# A helical minibinder against a *Sphingobacterium* response regulator

The target is a two-component system response regulator from *Sphingobacterium*, and the sequence used here may represent a single domain of it.

Target sequence: MIPKYGHILLIEDDLDLATMLIDYLSNFGFDVSHAMSAEEGISYYKINKYDILVVDIQLPNWDGFQFVEYISQLNKNQFVLFLTARLSKPDRLKGLRLGGNDYITKPFDVEELSLKLQNYMVKQPVVCQLQLNIGDIKLDRNLLAIEFNDKSRQVVSPREFELWTFLASKPNIVLKREEILLALWGDNDYFLGRSLDVFICKIRKMLKRSRYVAIKTVYKVGFILEVDFNNCH

Starting binder sequence: SFKEMMMEKMRPFILLFIIQAEKFQRELRRLKRLSKTSGKALREYYELRKERIKWAEVQRKKKKEIMRLYNQ

In silico complex, binder last:
């Protein structure tokens, strides 16, 4: 199944170019939102989260540097890829002062753009990601919570969260009871097995709220977290 | 596959669009700056904008034709 690469906010005033980029990038698993101006982009940014901002420097009114300067006040760690006709030395220095991001010069091959975006998403450190998505659910490590498609949240114990994370890391694969016990408790012991069953029961109950994720028991072997990637939005 | 064939046709089309769009934008910016002190530059600016609009309409038709070829 196609993994989700990320959510992009594209700031580009040329609607024809934007539409072509959106269509092309969506075929690589990116969700692309589009703003016609820096000001519209700011409005979207205040109410949504994005993995990457793709910003044309040459915009009407506020240019792309002014946009990123404003965004940096809201989130100093936001990754920005600039689309630029050419970077003069002053512009390169300005970009570095704004937080040092990446750029691609026009004219560019859309394949080059796609590869830059994909490479950035692959390089993201796993430990720095506080939210993990699987199917229609989100795992929030900071809150020790599971968020479902209806936006409801369930706070869980640290042990339960570790089990959720372990199962989510290996979707659609049968995991042996021994494997799970060793990963979470470092031991394979009768009493730990009963604790595992209690946690699995809790997880199965919570997953009744999911349309695309379920946990199944594989008789005398273990468990499988089933994820239906084909129908997940 | 059908999707892969469509993307292979779209890739060079998008590249050529970006090249020409950049040429238009560069000249439009130049003329807009000069138009502050030159009526000739202002007239040229508006004529070039009209050309850009017509060119964009042709590109949208070409895109639709490419997409049509992959819808049986």
């Amino acid at each position: 199944m196609i993994p989700k690469y990320g959510h992009i906010l594209l700031i580009e005033d040329d609607l024809d170019l934007a539409t072509m980029l959106i269509d092309y990038l969506s075929n690589f698993g990116f969700d692309v939102s589009h703003a016609m101006s820096a000001e519209e982009g700011i409005s979207y940014y205040k109410i949504n989260k994005y993995d990457i901002l793709v910003v044309d420097i040459q915009l009407p009114n506020w240019d792309g540097f002014q946009f990123v300067e404003y965004i940096s006040q809201l989130n100093k760690n936001q990754f920005v890829l600039f689309l630029t006709a050419r970077l003069s030395k002053p512009d390169r220095l300005k970009g570095l002062r704004l937080g040092g991001n990446d750029y691609i010069t026009k004219p560019f091959d859309v394949e080059e753009l796609s590869l830059k975006l994909q490479n950035y998403m692959v390089k993201q450190p796993v430990v720095c990601q506080l939210q993990l998505n699987i199917g229609d659910i989100k795992l929030d490590r900071n809150l020790l919570a599971i968020e479902f498609n209806d936006k409801s949240r369930q706070v869980v114990s640290p042990r339960e969260f570790e089990l959720w994370t372990f199962l989510a890391s290996k979707p659609n694969i049968v995991l042996k009871r021994e494997e799970i016990l060793l990963a979470l408790w470092g031991d394979n012991d009768y009493f730990l097995g009963r604790s595992l069953d209690v946690f699995i029961c809790k997880i199965r109950k919570m997953l009744k709220r999911s349309r695309y994720v379920a946990i199944k028991t594989v008789y005398k072997v273990g468990f499988i977290l089933e994820v239906d990637f084909n129908n997940c939005h | 596959s059908f999707k892969e064939m469509m993307m292979e046709k779209m890739r060079p089309f998008i590249l050529l669009f970006i090249i020409q769009a950049e040429k238009f934008q560069r000249e439009l910016r130049r003329l807009k700056r000069l138009s502050k002190t030159s009526g000739k530059a202002l007239r040229e600016y508006y004529e070039l904008r009209k050309e850009r609009i017509k060119w964009a309409e042709v590109q949208r038709k070409k895109k639709k034709e490419i997409m049509r070829l992959y819808n049986q």

The site combines a helical surface with neighbouring loops. Target residues Leu17, Met20 and Tyr24 form a largely hydrophobic patch that extends to Pro107, Phe108 and Val110. Around it lie the target's Lys106 and many acidic residues, including Asp13, Asp14, Asp16, Asp23, Asp109 and Glu111. The binder meets this surface mainly through its first helix, with support from its second.

All structures and outcomes are computational predictions, untested by experiment. Each variant is compared with the working design, the best-ranked sequence up to that point, and mutations always refer to the binder.

## The binding face of the first helix

F17Y ranks far better than the starting design. In the binder's first helix, Phe17 rests against target Asp16, Leu17 and Met20. Tyrosine preserves these contacts and also reaches target Asp14, forming a hydrogen bond. It probably suits this boundary because the ring covers hydrophobic surface while the hydroxyl meets an acidic group. The mutation enters the working design.

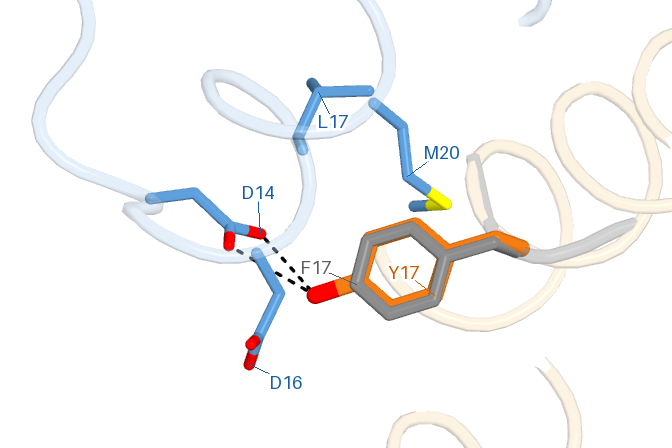
F17Y, with the old side chain in gray, the new one in orange, and target Asp14, Asp16, Leu17 and Met20 in blue. These views use one predicted model apiece and draw its polar contacts as dashes; the text goes by what most predictions agree on, which may be fewer bonds.

With E22W, predicted binding is much weaker. Binder Glu22 forms a salt bridge with target Lys106, whereas tryptophan lies against target Pro107, and binder Ile18 also loses touch with the lysine. The large ring apparently cannot compensate for the missing charge pair, so glutamate stays.

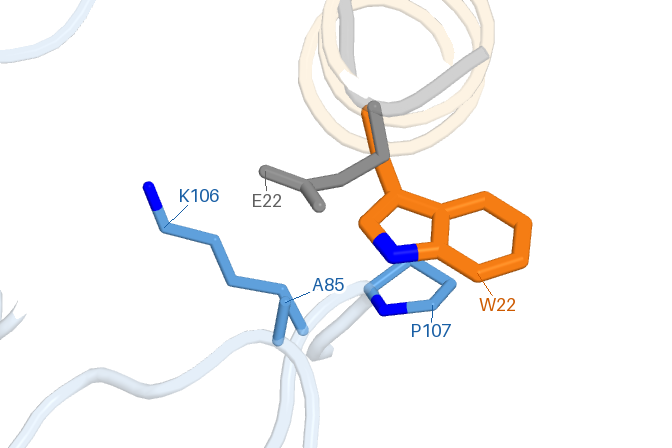
E22W beside target Ala85, Lys106 and Pro107.

The combination of R11M and K63Q is predicted to be severely damaging. In the working design, Arg11 forms salt bridges with target Asp109 and Glu111, while Lys63, on the second helix, pairs with target Asp23. Both replacements remove a positive charge facing acidic surface, a plausible cause of the decline. The variant cannot be placed reliably on the target, however, and the two effects cannot be separated. Neither mutation is kept.

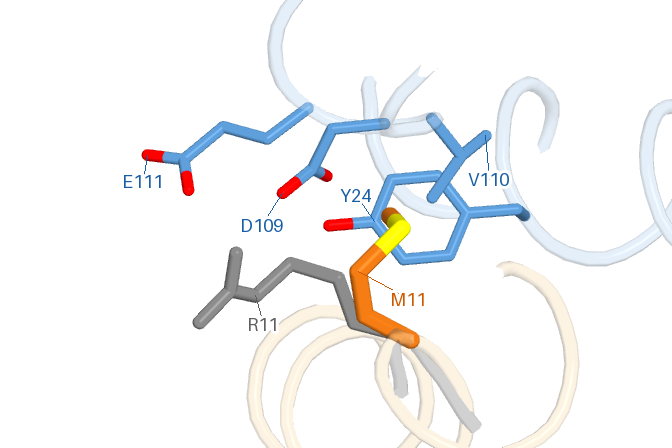
R11M, with the variant overlaid on the earlier design's pose, near target Tyr24, Asp109, Val110 and Glu111.

I19V together with E22L ranks far worse and is set aside. Beforehand, binder Ile19 touches target Pro107 and binder Glu22 pairs with target Lys106; afterwards, the binding geometry is too uncertain to interpret. Loss of the salt bridge would agree with the result for E22W, although this pair alone cannot establish which mutation is responsible.

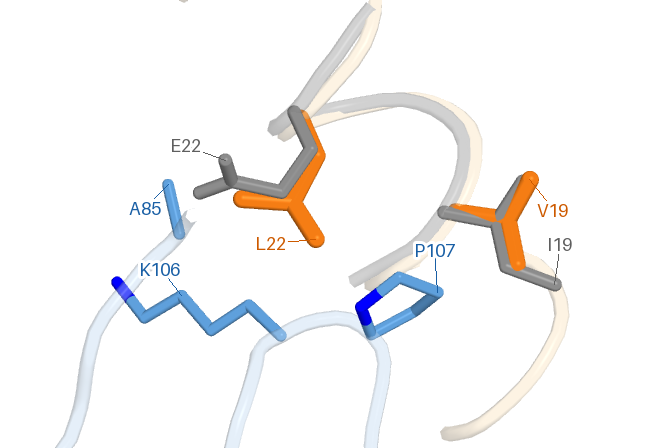
I19V and E22L, overlaid on the earlier design's pose, near target Ala85, Lys106 and Pro107.

R11E weakens predicted binding. The new glutamate hydrogen-bonds to target Tyr24 and still touches Val110, but it sits close to target Asp109 and Glu111, the arginine's former partners. Contacts with target Tyr24 and Asn27 also pass from binder Met7 to Met6 and Phe2, respectively. Exchanging attraction for repulsion probably outweighs the added hydrogen bond, and Arg11 is retained.

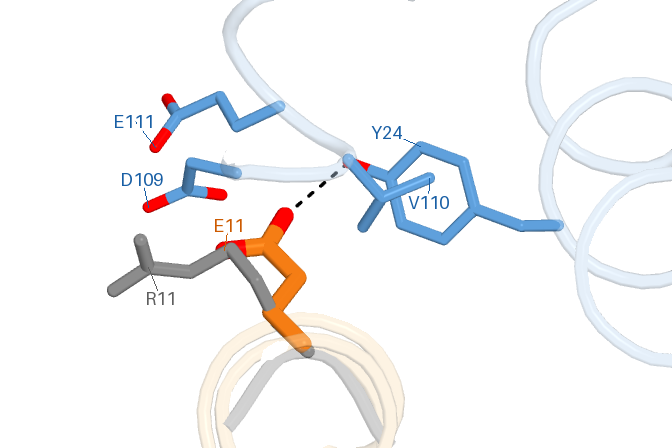
R11E among target Tyr24, Asp109, Val110 and Glu111.

## The rim and the region around target Lys106

M6Q leaves the ranking essentially unchanged. Binder Met6, early in the first helix, only grazes target Asn27, and glutamine makes no persistent contact. So peripheral a side chain appears to contribute little in either form. The working design keeps methionine.

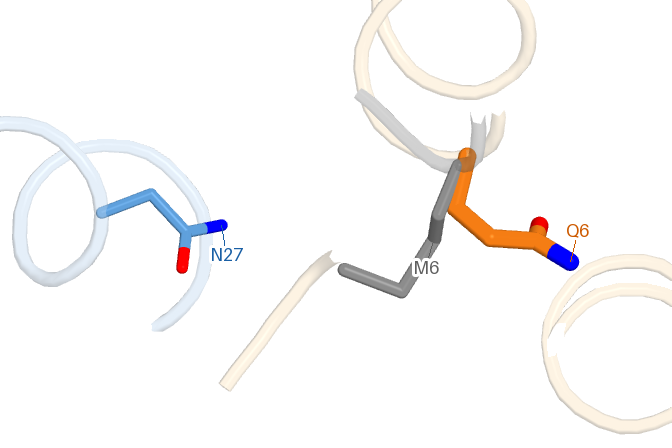
M6Q near target Asn27.

Q25Y ranks far worse and is not adopted. At this first-helix position, glutamine and tyrosine alike make only glancing contact with target Gln58, which does not explain the decline. Elsewhere, binder Arg29 loses a hydrogen bond to that glutamine, and binder Ile18 loses contact with target Lys106. The bulky ring may therefore act indirectly, by disturbing its neighbours.

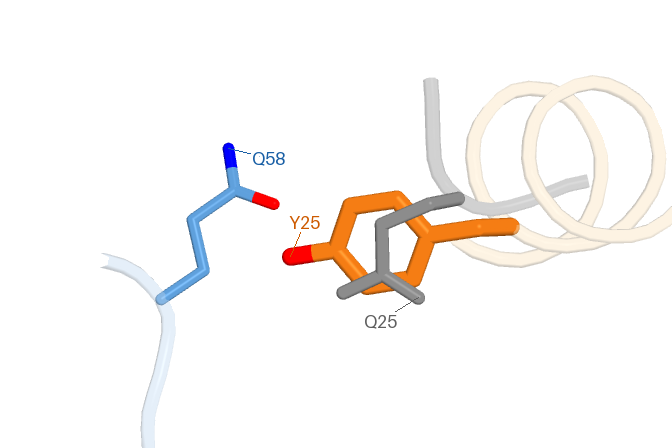
Q25Y near target Gln58.

K63L is predicted to be tolerated, with no clear gain. Leucine maintains the lysine's contact with target Met20 but gives up the salt bridge to Asp23. Meanwhile, binder Met10 settles against target Asp23 and Tyr24, and binder Lys3 hydrogen-bonds to the backbone of target Asn27. The salt bridge seems either dispensable or offset by these additions. The mutation is not carried forward.

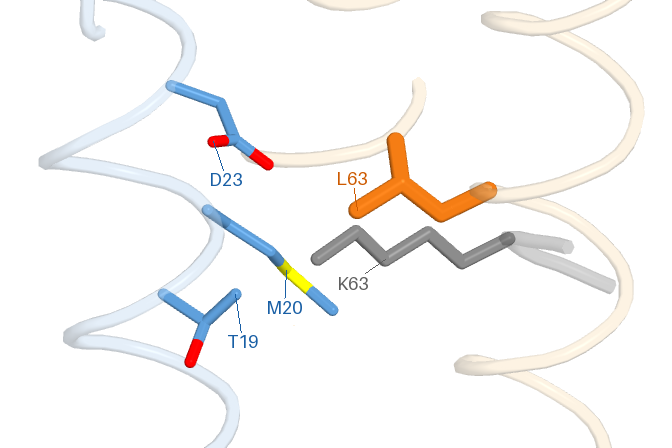
K63L beside target Thr19, Met20 and Asp23.

Predicted binding is far weaker with E22Q. Glutamine resembles glutamate in size but lacks its charge, and the salt bridge to target Lys106 disappears. The binder shifts, bringing Gln22 against target Leu17, Pro107 and Phe108, with a hydrogen bond to the Phe108 backbone. Binder Leu15 and Ile18 gain contacts, but Arg11 loses those with target Asp109 and Val110. Taken with the tryptophan and leucine variants, this suggests that the charge of Glu22 helps hold the helix in register. Glutamate remains.

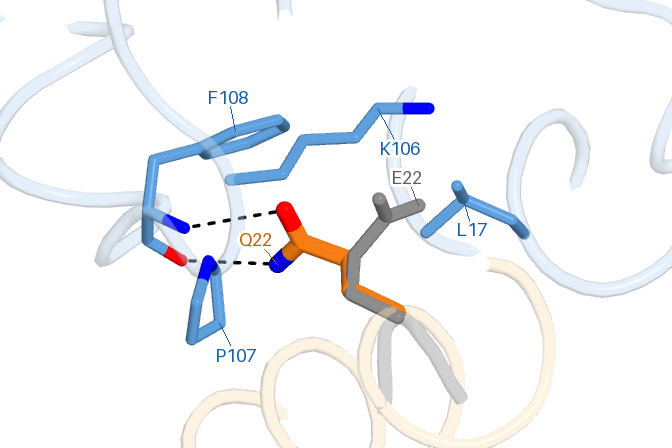
E22Q, with the old binder overlaid on the new pose, near target Leu17, Lys106, Pro107 and Phe108.

## The hydrophobic centre and adjoining loops

A variant carrying R11N and Y17F ranks worse. Binder Asn11 hydrogen-bonds to target Tyr24 but lacks the salt bridges to Asp109 and Glu111, while binder Phe17 gives up the hydrogen bond to target Asp14. Contacts near the binder's amino terminus also rearrange. Earlier variants suggest that both losses matter, though their shares here are unknown. Arg11 and Tyr17 stay in the working design.

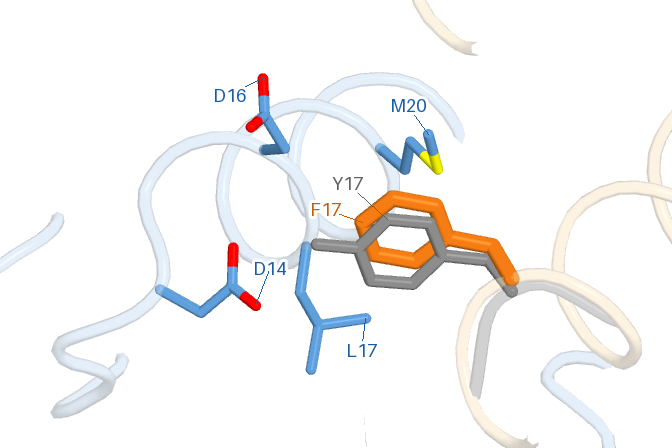
Y17F beside target Asp14, Asp16, Leu17 and Met20.

F13P is predicted to be highly damaging and is discarded. Binder Phe13 lies against target Met20, and the proline variant yields no dependable model of the complex. Proline both removes the aromatic surface and lacks the backbone NH needed for helical hydrogen bonding, so distortion of the first helix may add to the lost packing.

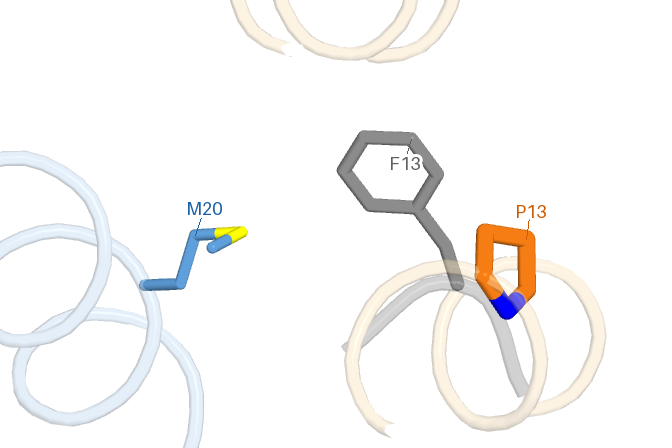
F13P, overlaid on the earlier design's pose, near target Met20.

I18V gives weaker predicted binding. Binder Ile18 spans target Leu17 and the loop residues Lys106, Pro107 and Phe108. Valine, one carbon smaller, still touches the loop but no longer reaches Leu17, and binder Arg11 loses its salt bridge to target Asp109. The longer isoleucine seems to fill this space better and is kept.

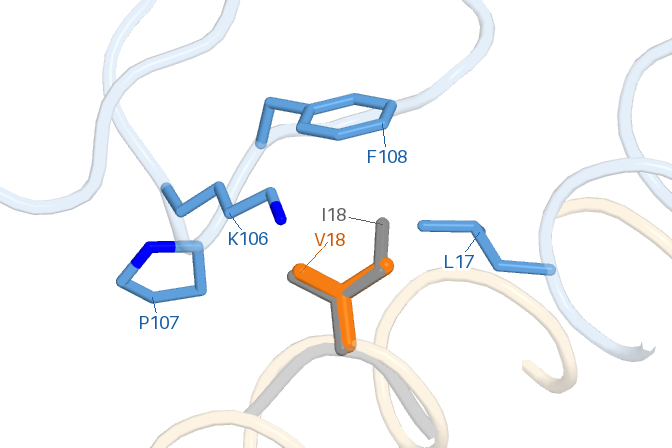
I18V among target Leu17, Lys106, Pro107 and Phe108.

Together, L15F and Q25R are predicted to be advantageous. Binder Phe15 contacts target Pro107 and Phe108, as leucine did. Where binder Gln25 only skimmed target Gln58, arginine lies against it, hydrogen-bonds to its backbone and forms salt bridges with target Glu12, Asp13 and Asp56. These acids plausibly offset the nearby positive charge of target Lys106. Although the contacts change more at position 25, the gain can be assigned only to the pair. Both mutations join the working design.

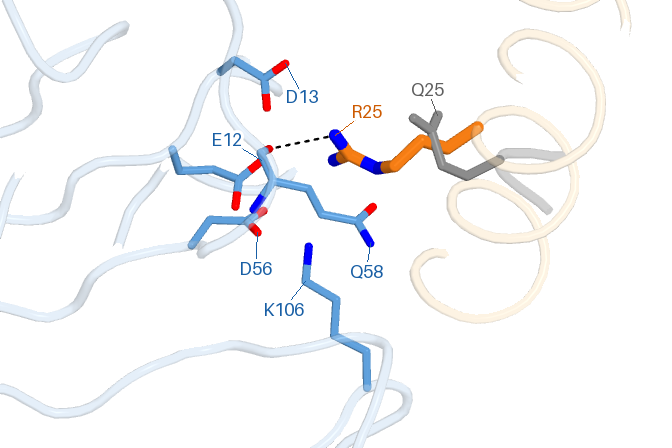
Q25R with target Glu12, Asp13, Asp56, Gln58 and Lys106.

## Contacts across both binder helices

R60P ranks far worse than the updated working design and is dropped. From the second helix, binder Arg60 forms a salt bridge with target Asp16, which proline scarcely reaches. The cost could arise from the lost charge pair, from strain in the helix, or from both.

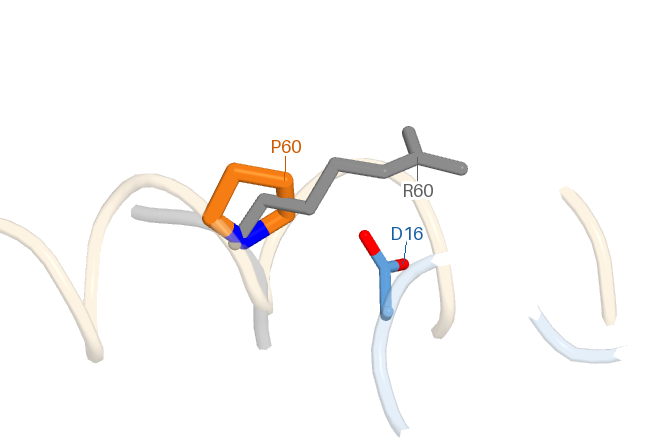
R60P, with the old binder overlaid on the new pose, near target Asp16.

With Y17R, predicted binding becomes much weaker. Arginine forms a salt bridge with target Asp16 and still touches Met20, but loses the tyrosine's hydrogen bond to target Asp14 and its packing against Leu17. Binder Met10 also parts from target Met20. A flexible, charged side chain appears to be a poor substitute for a ring on this partly hydrophobic surface, so tyrosine is retained.

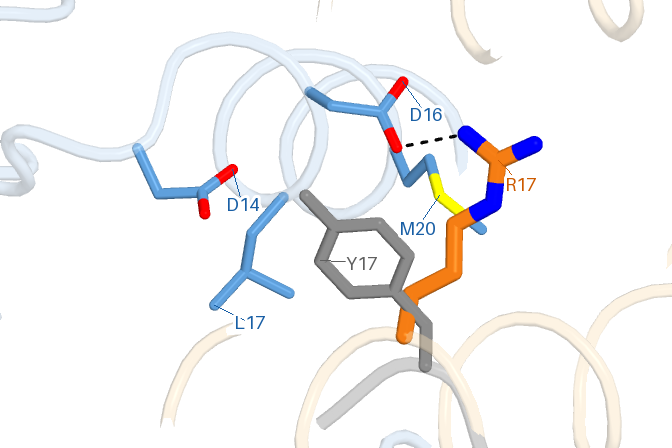
Y17R beside target Asp14, Asp16, Leu17 and Met20.

Y17K is predicted to be strongly damaging. Lysine keeps contact with target Asp16, Leu17 and Met20 and replaces the hydrogen bond to Asp14 with a salt bridge. However, binder Arg52 loses its own bridge to that aspartate, and binder Glu22 comes close to the like charge of target Asp56. As with arginine, a new charge pair apparently fails to make up for the aromatic ring. The working design is unchanged.

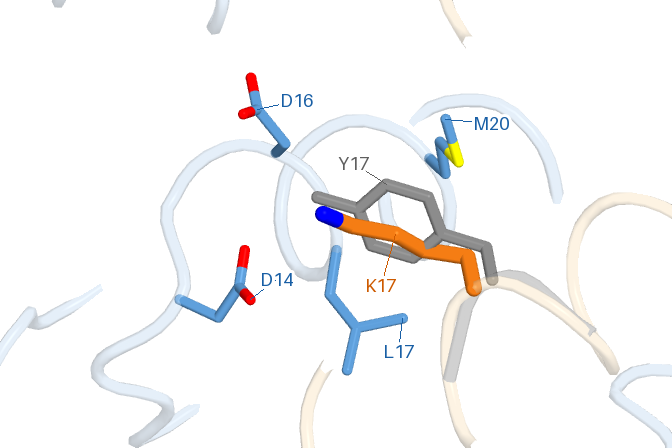
Y17K, with the old binder overlaid on the new pose, near target Asp14, Asp16, Leu17 and Met20.

I19V on its own ranks about the same as the working design and is not taken up. Either side chain reaches target Pro107, which may explain why shortening is tolerated here but costly at binder position 18. The result also points to E22L as the likelier source of damage in the earlier pair, although the surrounding sequence now differs.

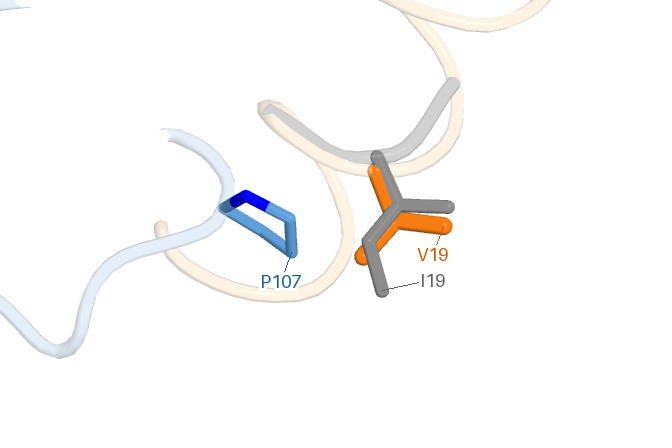
I19V beside target Pro107.

K63W strengthens predicted binding and is adopted. Tryptophan lies across target Met20 and Asp23, exchanging the lysine's salt bridge for a hydrogen bond to the same aspartate. Further along the second helix, binder Met67 meets target Asp23 and binder Tyr70 hydrogen-bonds to target Asn27, while some packing by binder Lys3 and Arg60 is lost. Since leucine at position 63 made little difference, the benefit probably reflects the indole's breadth and hydrogen bonding more than hydrophobicity alone.

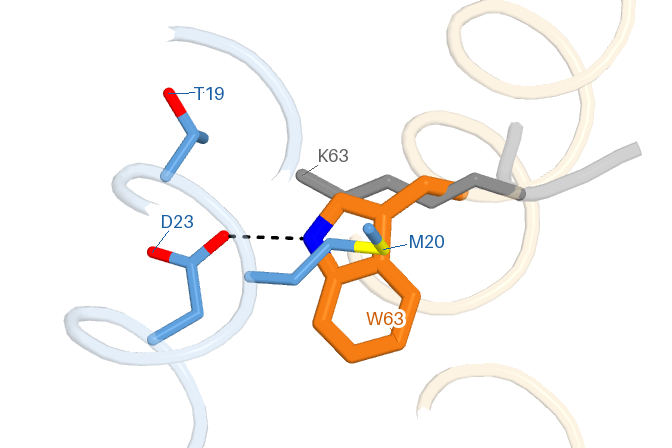
K63W beside target Thr19, Met20 and Asp23.

## The interface as a whole

The best design overall carries L15F, F17Y, Q25R and K63W. It ranks far better than the start, and its interface is modelled with confidence.

Final binder sequence: SFKEMMMEKMRPFIFLYIIQAEKFRRELRRLKRLSKTSGKALREYYELRKERIKWAEVQRKKWKEIMRLYNQ

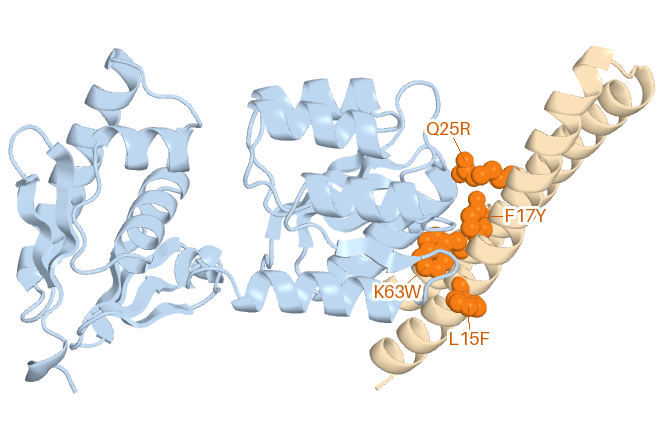
The final complex, with the target in pale blue, the binder in pale orange and the side chains that differ from the start as orange spheres.

The predictions favor a binder with a hydrophobic helical face flanked by well-placed charges. At the centre, binder Phe13 and Ile14 cover target Met20, and binder Ile18 is long enough to span target Leu17 and the loop around Pro107. Binder position 17 is best served, among the residues tried, by tyrosine, which combines ring packing with a hydrogen bond to target Asp14. Tryptophan at position 63 offers a similar combination against target Met20 and Asp23.

Around this centre, the favored arrangement has binder Glu22 opposite target Lys106, binder Arg11 opposite target Asp109 and Glu111, and binder Arg60 opposite target Asp16. Binder Phe15 and Arg25 are favored as a pair, although of the arginine's salt bridges only that to target Asp13 persists in the final model. Binder positions 6 and 19 accept the modest changes tried.

The predictions argue against removing the charge at binder position 22, reversing it at 11, shortening Ile18, placing tyrosine at 25, or introducing proline at helical positions 13 and 60. They also disfavor exchanging Tyr17 for a basic residue: even on this acidic site, an added salt bridge does not appear to replace a well-fitted aromatic side chain.